# Mutating an antibody Fv against acyl carrier protein

The target is acyl carrier protein from Streptosporangiales.

Target sequence: MSDEEIMTLVRERCASILKVDPSRVTEDARLREDLEADSLDLAELHVVLEEEWGTMPREALADVRTVGDVVARARELVAERTG

Starting Fv, numbered sequentially along each chain: VH: EVQLVESGGGLVQPGGSLRLSCAASGFTVSDYFMNWVRQAPGKGLEWVGEIGDDLSDGTTHYAESVKGRFTISRDDSKNSLYLQMNSLKTEDTAVYYCARLYLAAPGSGSVIHALDPWGQGTTVTVSS VL: DIVMTQTPLSLSVTPGQPASISCKSSQSLDYRKGLKRLNWVLQKPGQSPQRLIYEASKLASGVPDRFSGSGSGTDFTLKISRVEAEDVGVYYCMQLSLPTTFGQGTKLEIK

Here is the predicted structure of the unmutated complex.
């Protein structure tokens, strides 16, 4: 899965879960402050990401603040699977 | 198997206090949002409040009717959820249930999000 | 807060006949295309609530296929194709955005 495909999927999932226009889901967008995600929204996003790319420990999400952070974490999981 | 068992209900006078416990087995309580829901005699279900998982730093939310009087907490070493009820009123008389917010993605594009399991309930009676 | 309104509040049904319960929300529950934060629970007499339908239309494990759920946006329906005696109880719709809210409940009785 390419970096562009990863970003597209993350944008689509974030927009769907957070009920925002996909154009607002930029790499710099902060999940809580800019996209107004609550803790339930983030929990649902976590479950969806695990479906796509496998087990993602909750501790690994502690540093995730922006959409770009989600993409970076997904990229790491894709690399682990292909390596 | 996953299970929740409430305890600590009883008879208490208005203005009194009571602490309910909810013991969990088959799952780690700090991995999930945990909820209290109550049901007054002959009435419907009313959400009381929630405590978030570890990633949310255990942030709590409460129904307006109990805010300032009730406190939800958990003890991870005992895998248990608590409801501290202060300044009790006769309208707090109810069966109190704990319930786990269960989240899973069983297939592409599908997400389970539901209160599951529910405990069996513990009865609180507030009466002069 | 999202207000959940059920109709009817009470339903008396001859065994073998269908039943239908409506649930309306004050805001859309379409979380994403095809995903809905709308559940149905059943509380049988003397029991705690139990999960019946999740995501508006998907049956929980062990629920007979005579139960079905449908709807989107703000309008949702629970149907029982042929009511049986074991279906007696109070049916609640509920939504899981914070704060969690329930409909008033619909009491199903056998006539």
């Amino acid at each position: 899965m390419s970096d562009e495909e990863i970003m597209t999927l993350v944008r689509e999932r974030c927009a769907s879960i957070l009920k925002v226009d996909p154009s607002r889901v930029t790499e710099d967008a902060r999940l809580r402050e800019d996209l107004e995600a609550d803790s339930l929204d983030l929990a649902e996003l976590h479950v969806v990401l695990e479906e796509e790319w496998g087990t993602m420990p909750r501790e690994a999400l502690a540093d995730v603040r922006t959409v770009g952070d989600v993409v970076a974490r997904a990229r790491e999981l894709v690399a682990e699977r292909t390596g | 198997e996953v299970q929740l068992v409430e305890s600590g209900g009883g008879l208490v006078q208005p203005g009194g206090s009571l602490r309910l416990s909810c013991a969990a087995s088959g799952f780690t309580v700090s991995d999930y949002f945990m909820n209290w829901v109550r049901q007054a005699p002959g009435k419907g279900l009313e959400w009381v409040g929630e405590i978030g998982d570890d990633l949310s730093d255990g942030t709590t939310h409460y129904a307006e009717s109990v805010k300032g009087r009730f406190t939800i907490s958990r003890d991870d070493s005992k895998n248990s959820l608590y409801l501290q009820m202060n300044s009790l009123k006769t309208e707090d008389t109810a069966v109190y249930y704990c319930a786990r917010l269960y989240l899973a993605a069983p297939g592409s594009g599908s997400v389970i999000h539901a209160l599951d399991p529910w405990g069996q309930g513990t009865t609180v009676t507030v009466s002069s | 807060d999202i207000v959940m309104t059920q109709t009817p509040l009470s339903l008396s049904v001859t065994p073998g006949q269908p039943a239908s319960i409506s649930c309306k929300s004050s805001q859309s529950l379409d979380y994403r295309k095809g995903l809905k934060r709308l559940n149905w629970v059943l509380q049988k007499p003397g029991q705690s609530p139990q999960r019946l339908i999740y995501e508006a239309s998907k049956l929980a494990s062990g629920v007979p296929d005579r139960f079905s759920g449908s709807g989107s946006g703000t309008d949702f329906t629970l149907k029982i194709s042929r009511v049986e005696a074991e279906d007696v109880g109070v049916y609640y719709c509920m939504q899981l955005s914070l704060p969690t809210t329930f409909g008033q409940g619909t009491k199903l009785e056998i006539k």

Every structure and binding outcome here is a model's prediction, not a measurement.

## Round 1: VH aspartate 53 to asparagine

Mutating VH aspartate 53 to asparagine, in CDR-H2, is predicted to impair binding. The change removes a negative charge, but neither version can be placed reliably on the target, so no contact explains the loss. The starting design stays.

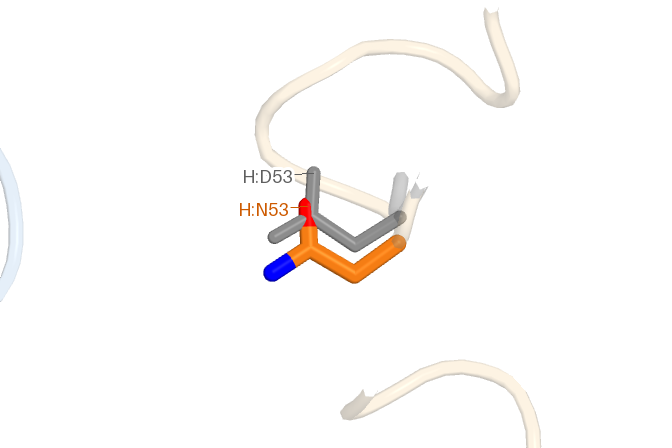
VH aspartate 53 to asparagine, old binder overlaid on the new pose, with the old side chain gray and the new one orange; target residues, blue in close-ups, are too distant to appear. Here and below, any dashes link polar atoms that lie close in one sampled model; only those that persist from model to model count as bonds in the text.

## Round 2: VH alanine 105 to glutamine

Predicted affinity falls on changing VH alanine 105 to glutamine in CDR-H3. Glutamine is longer and more polar, but its neighbors are uncertain without a dependable model of the complex. Alanine remains.

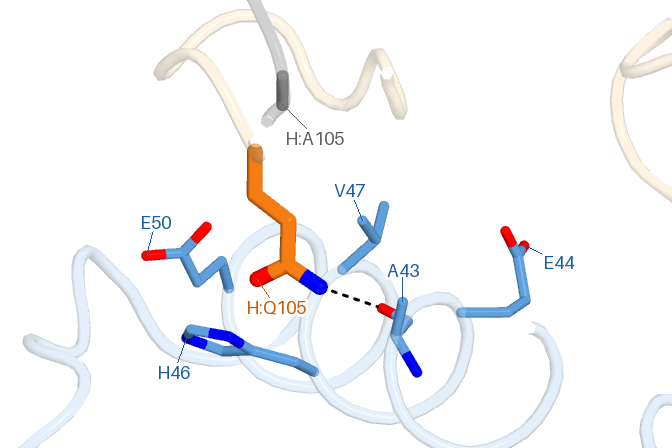
VH alanine 105 to glutamine, old binder overlaid on the new pose, with target Ala43, Glu44, His46, Val47 and Glu50.

## Round 3: VH alanine 105 to leucine, VL serine 97 to asparagine

Together, VH alanine 105 to leucine and VL serine 97 to asparagine, in CDR-L3, are predicted to diminish binding. Both add bulk, but the binding geometry remains unresolved and neither can be blamed alone. Both are dropped.

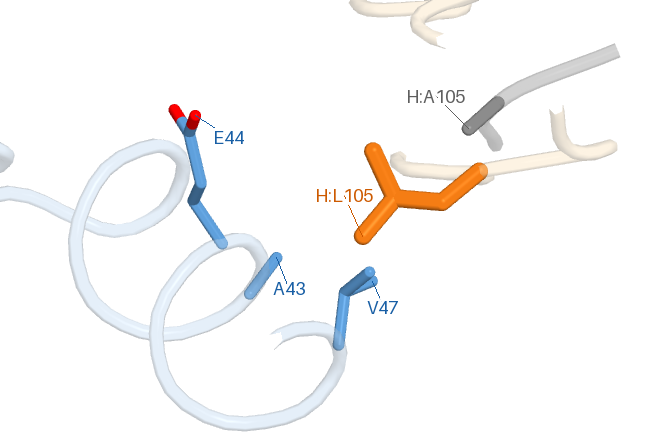
VH alanine 105 to leucine, old binder overlaid on the new pose, with target Ala43, Glu44 and Val47.

## Round 4: VH alanine 105 to histidine, VL arginine 37 to histidine

Pairing VH alanine 105 to histidine with VL arginine 37 to histidine, in CDR-L1, is predicted to be harmful. One site gains a ring and the other loses most of its positive charge, though there are still no trustworthy contacts to interpret. The start remains the best design so far.

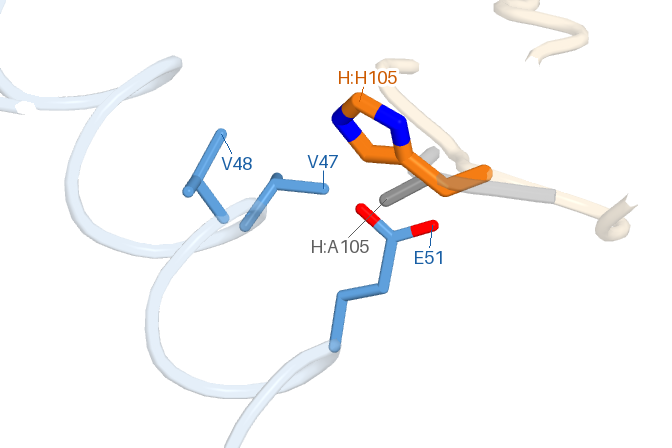
VH alanine 105 to histidine, with target Val47, Val48 and Glu51.

## Round 5: VH glycine 52 to glutamate

Changing VH glycine 52 to glutamate, in CDR-H2, is predicted to boost binding greatly. The Fv now takes a well-defined position, with the new carboxylate hydrogen bonding to Ser39 on a target helix. Glycine has no side chain to offer, so this bond plausibly helps anchor the complex. The mutation is carried forward.

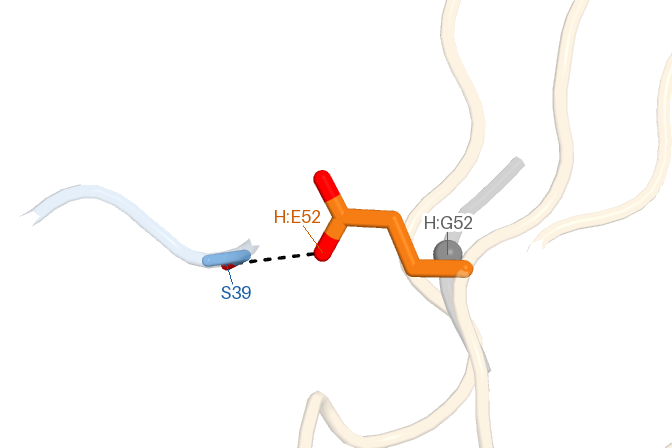
VH glycine 52 to glutamate, with target Ser39.

## Round 6: VH leucine 103 to isoleucine

Predicted affinity is essentially unchanged by mutating VH leucine 103 to isoleucine in CDR-H3. Leucine rests against target Leu40 and Ala43, whereas isoleucine meets Ala43, Glu44 and Val47. VL Lys33 gains a hydrogen bond to the target's Glu36 backbone, but VH Ala105 leaves target Val47 and Glu51, and VH His113 leaves target Leu40. Gains and losses appear to cancel, and leucine stays.

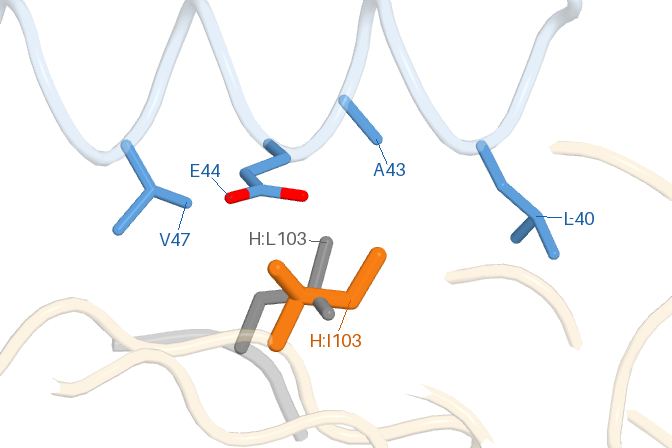
VH leucine 103 to isoleucine, with target Leu40, Ala43, Glu44 and Val47.

## Round 7: VH tyrosine 32 to asparagine, VH histidine 113 to isoleucine

With VH tyrosine 32 to asparagine in CDR-H1 and VH histidine 113 to isoleucine in CDR-H3, predicted affinity rises. VH position 32 makes no lasting target contact in either form. VH His113 lies against target Leu40 and Glu44 and hydrogen bonds to the latter, while isoleucine keeps only the Glu44 packing. These contacts do not explain the gain. Both mutations are kept.

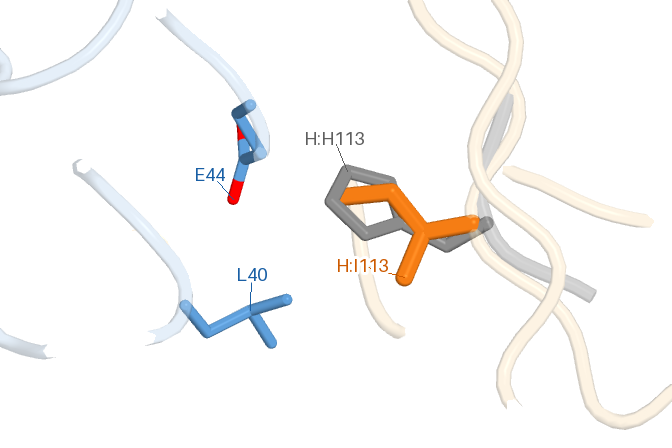
VH histidine 113 to isoleucine, with target Leu40 and Glu44.

## Round 8: VH glutamate 52 to aspartate, VL arginine 37 to leucine

Combining VH glutamate 52 to aspartate with VL arginine 37 to leucine is predicted to impair binding severely. The shorter aspartate still bonds to target Ser39. Leucine preserves the arginine's packing against target Leu40, but not its salt bridges to Asp38, Asp41 and Glu44. VH Leu101 also loses target Leu40, and VL Lys33 loses target Leu18 and Lys19. Lost charge pairing is a likely contributor, although the two effects are not separated. Neither mutation is kept.

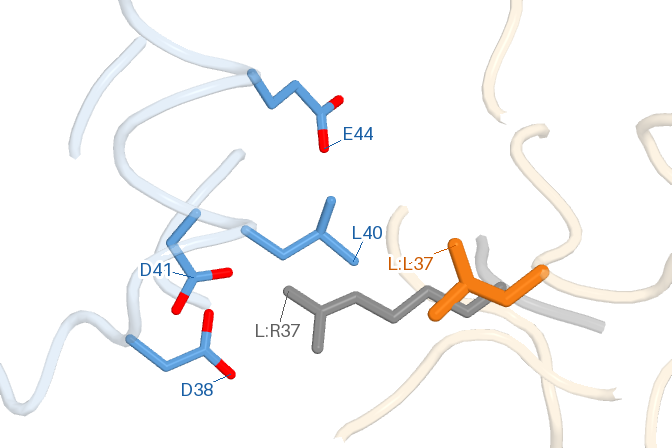
VL arginine 37 to leucine, with target Asp38, Leu40, Asp41 and Glu44.

## Round 9: VL arginine 37 to proline

Predicted affinity decreases sharply with VL arginine 37 to proline. Proline holds no persistent target contact, and the Fv shifts. VH Ile113 moves from target Glu44 to Leu40, which VH Leu101 releases, while VL Arg32 gains target Lys19 and VL Lys33 loses target Leu18. This supports a need for positive charge here, though proline may also distort the loop. Arginine stays.

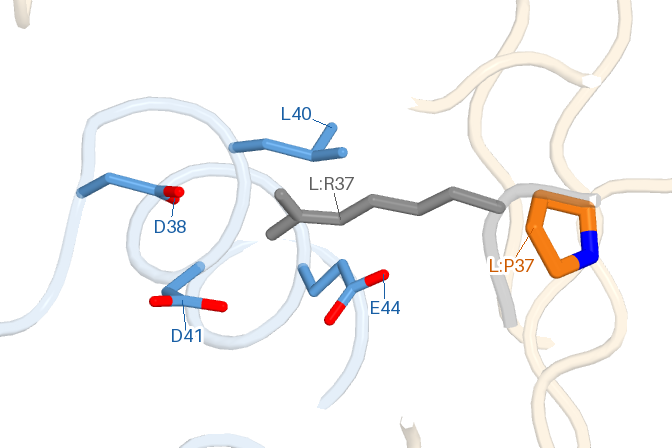
VL arginine 37 to proline, with target Asp38, Leu40, Asp41 and Glu44.

## Round 10: VH leucine 101 to isoleucine, VL lysine 36 to arginine

VH leucine 101 to isoleucine in CDR-H3, together with VL lysine 36 to arginine in CDR-L1, is predicted to improve binding. Either VH residue sits against target Leu40. Arginine retains the lysine's hydrogen bond to the target's Ile17 backbone and its salt bridge to Glu44, adding packing against Ile17 and a bridge to Asp41. Its broad guanidinium group may suit these neighboring acids, but the gain belongs to the pair. Both join the best design so far.

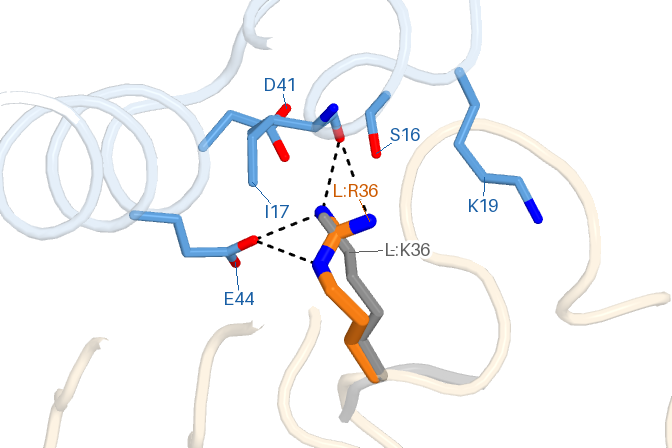
VL lysine 36 to arginine, with target Ser16, Ile17, Lys19, Asp41 and Glu44.

## Round 11: VH aspartate 53 to tyrosine

Mutating VH aspartate 53 to tyrosine is predicted to diminish binding. Aspartate only grazes target Arg58, while tyrosine lies against both Ala43 and Arg58, so more contact is not necessarily better. Since asparagine also fares worse here, the negative charge may matter, perhaps through attraction to target Arg58. Aspartate is retained.

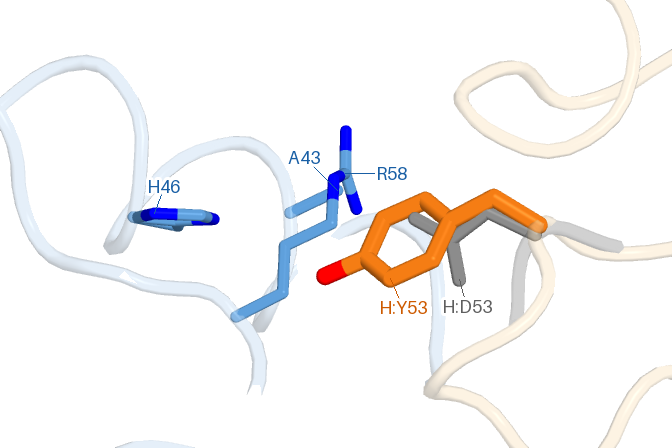
VH aspartate 53 to tyrosine, with target Ala43, His46 and Arg58.

## Round 12: VL lysine 33 to glycine, VL leucine 96 to lysine

Predicted affinity falls with VL lysine 33 to glycine in CDR-L1 and VL leucine 96 to lysine in CDR-L3. Glycine gives up a salt bridge to target Asp41. VL Arg32 takes over that bridge and also reaches target Leu18 and the Leu35 backbone, but VH Phe33 loses target Ala43. Either residue at VL position 96 merely brushes target Leu40, so the new charge may lack a partner. Either mutation could be responsible, and both are discarded.

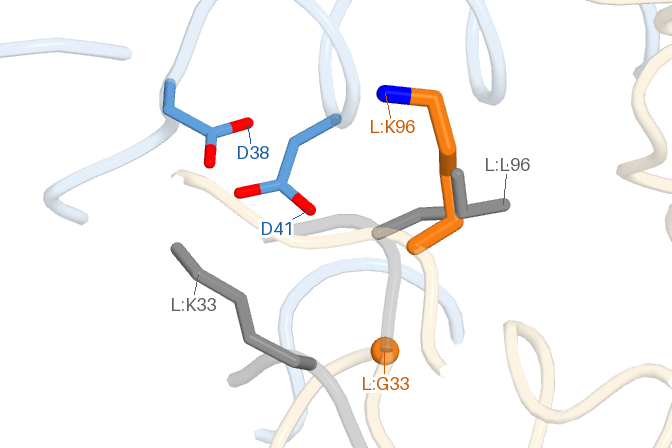
VL lysine 33 to glycine and VL leucine 96 to lysine, with target Asp38 and Asp41.

## Round 13: VL lysine 33 to arginine

Changing VL lysine 33 to arginine is predicted to be harmless, with no clear benefit. Arginine keeps the salt bridge to target Asp41, adds packing against Ile17, Leu18, Lys19 and Asp41, and hydrogen bonds to the Leu18 backbone. The shared positive charge may be what counts. Lysine stays.

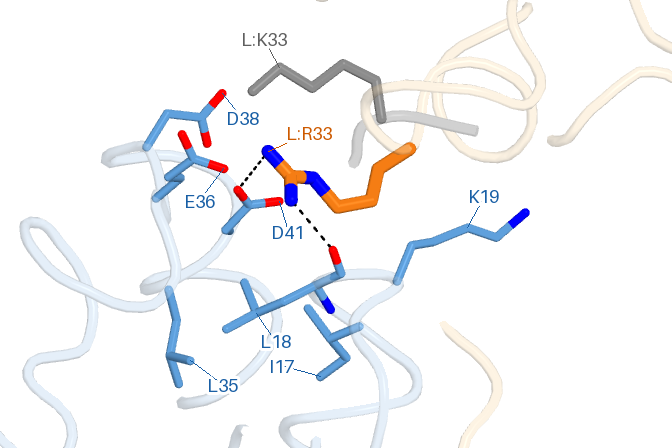
VL lysine 33 to arginine, with target residues including Ile17, Leu18, Lys19 and Asp41.

## Round 14: VH isoleucine 101 to alanine, VL arginine 36 to tyrosine

The combination of VH isoleucine 101 to alanine and VL arginine 36 to tyrosine is predicted to be very harmful. The Fv can no longer be positioned reliably. Alanine may be too small to cover target Leu40, and tyrosine cannot form the salt bridges to target Asp41 and Glu44. Either loss could matter, and neither mutation is adopted.

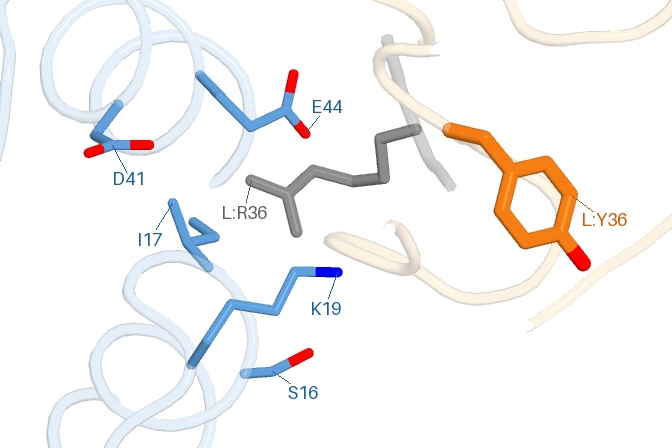
VL arginine 36 to tyrosine, with target Ser16, Ile17, Lys19, Asp41 and Glu44.

## Round 15: VH glutamate 52 to glutamine, VH isoleucine 113 to phenylalanine

With VH glutamate 52 to glutamine and VH isoleucine 113 to phenylalanine, predicted affinity falls steeply. Glutamine still hydrogen bonds to target Ser39. Phenylalanine contacts target Leu40 instead of Glu44, and VH Leu103 loses its hold on that leucine. A neutral amide may bond more weakly, or the ring may crowd CDR-H3. Both mutations are rejected.

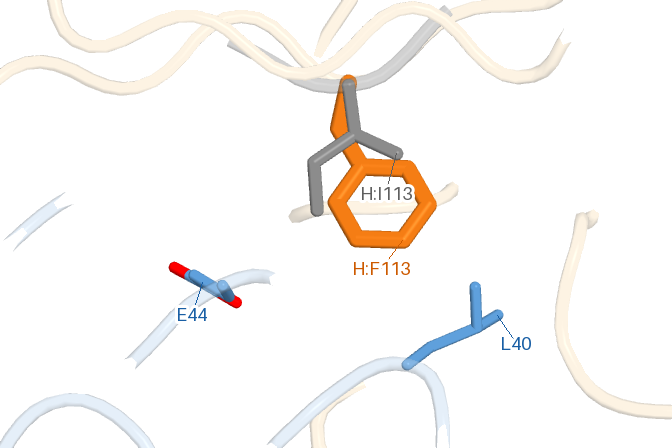
VH isoleucine 113 to phenylalanine, with target Leu40 and Glu44.

## The resulting design

The best design overall comes from round 10, with predicted affinity far above that of the start. It carries VH tyrosine 32 to asparagine, glycine 52 to glutamate, leucine 101 to isoleucine and histidine 113 to isoleucine, plus VL lysine 36 to arginine.

Final Fv: VH: EVQLVESGGGLVQPGGSLRLSCAASGFTVSDNFMNWVRQAPGKGLEWVGEIEDDLSDGTTHYAESVKGRFTISRDDSKNSLYLQMNSLKTEDTAVYYCARIYLAAPGSGSVIIALDPWGQGTTVTVSS VL: DIVMTQTPLSLSVTPGQPASISCKSSQSLDYRKGLRRLNWVLQKPGQSPQRLIYEASKLASGVPDRFSGSGSGTDFTLKISRVEAEDVGVYYCMQLSLPTTFGQGTKLEIK

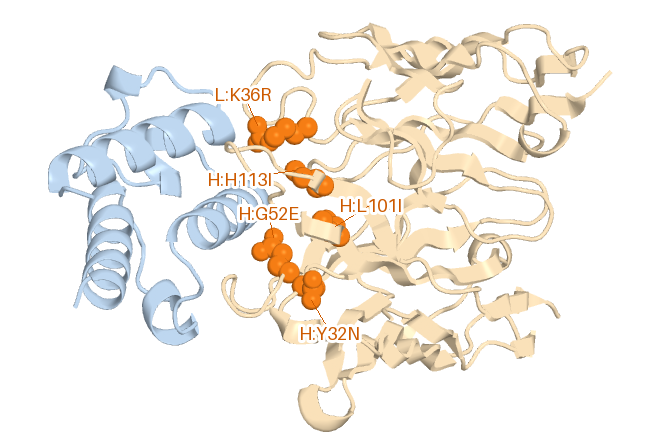
The final complex, target pale blue and binder pale orange, with side chains that differ from the start as orange spheres.

## What this target wants from a binder

The predictions favor positive side chains in CDR-L1 facing the target's acidic Asp38, Asp41 and Glu44: arginine at VL positions 36 and 37, and lysine or arginine at VL position 33. On VH they favor acidic residues, above all Glu52 for target Ser39, along with Asp53 near target Arg58. VH Asp31, which is never varied, forms a salt bridge with that arginine.

Hydrophobic side chains complete the modelled interface. VH Phe33, Ile101 and Leu103 gather around target Leu40, VH Val111 and Ile113 lie against target Glu44, and VH Leu55 meets target Arg58 and Leu61. The small VH Ala105 fits beside target Val47, Val48 and Glu51.

The predictions argue against stripping charge from CDR-L1 or VH position 53. More tentatively, since the evidence comes from paired mutations or uncertain structures, they disfavor shortening or neutralizing VH Glu52, shrinking VH Ile101, and enlarging VH Ala105 or Ile113. Matching the target's charges appears to do more for predicted affinity than simply adding contacts.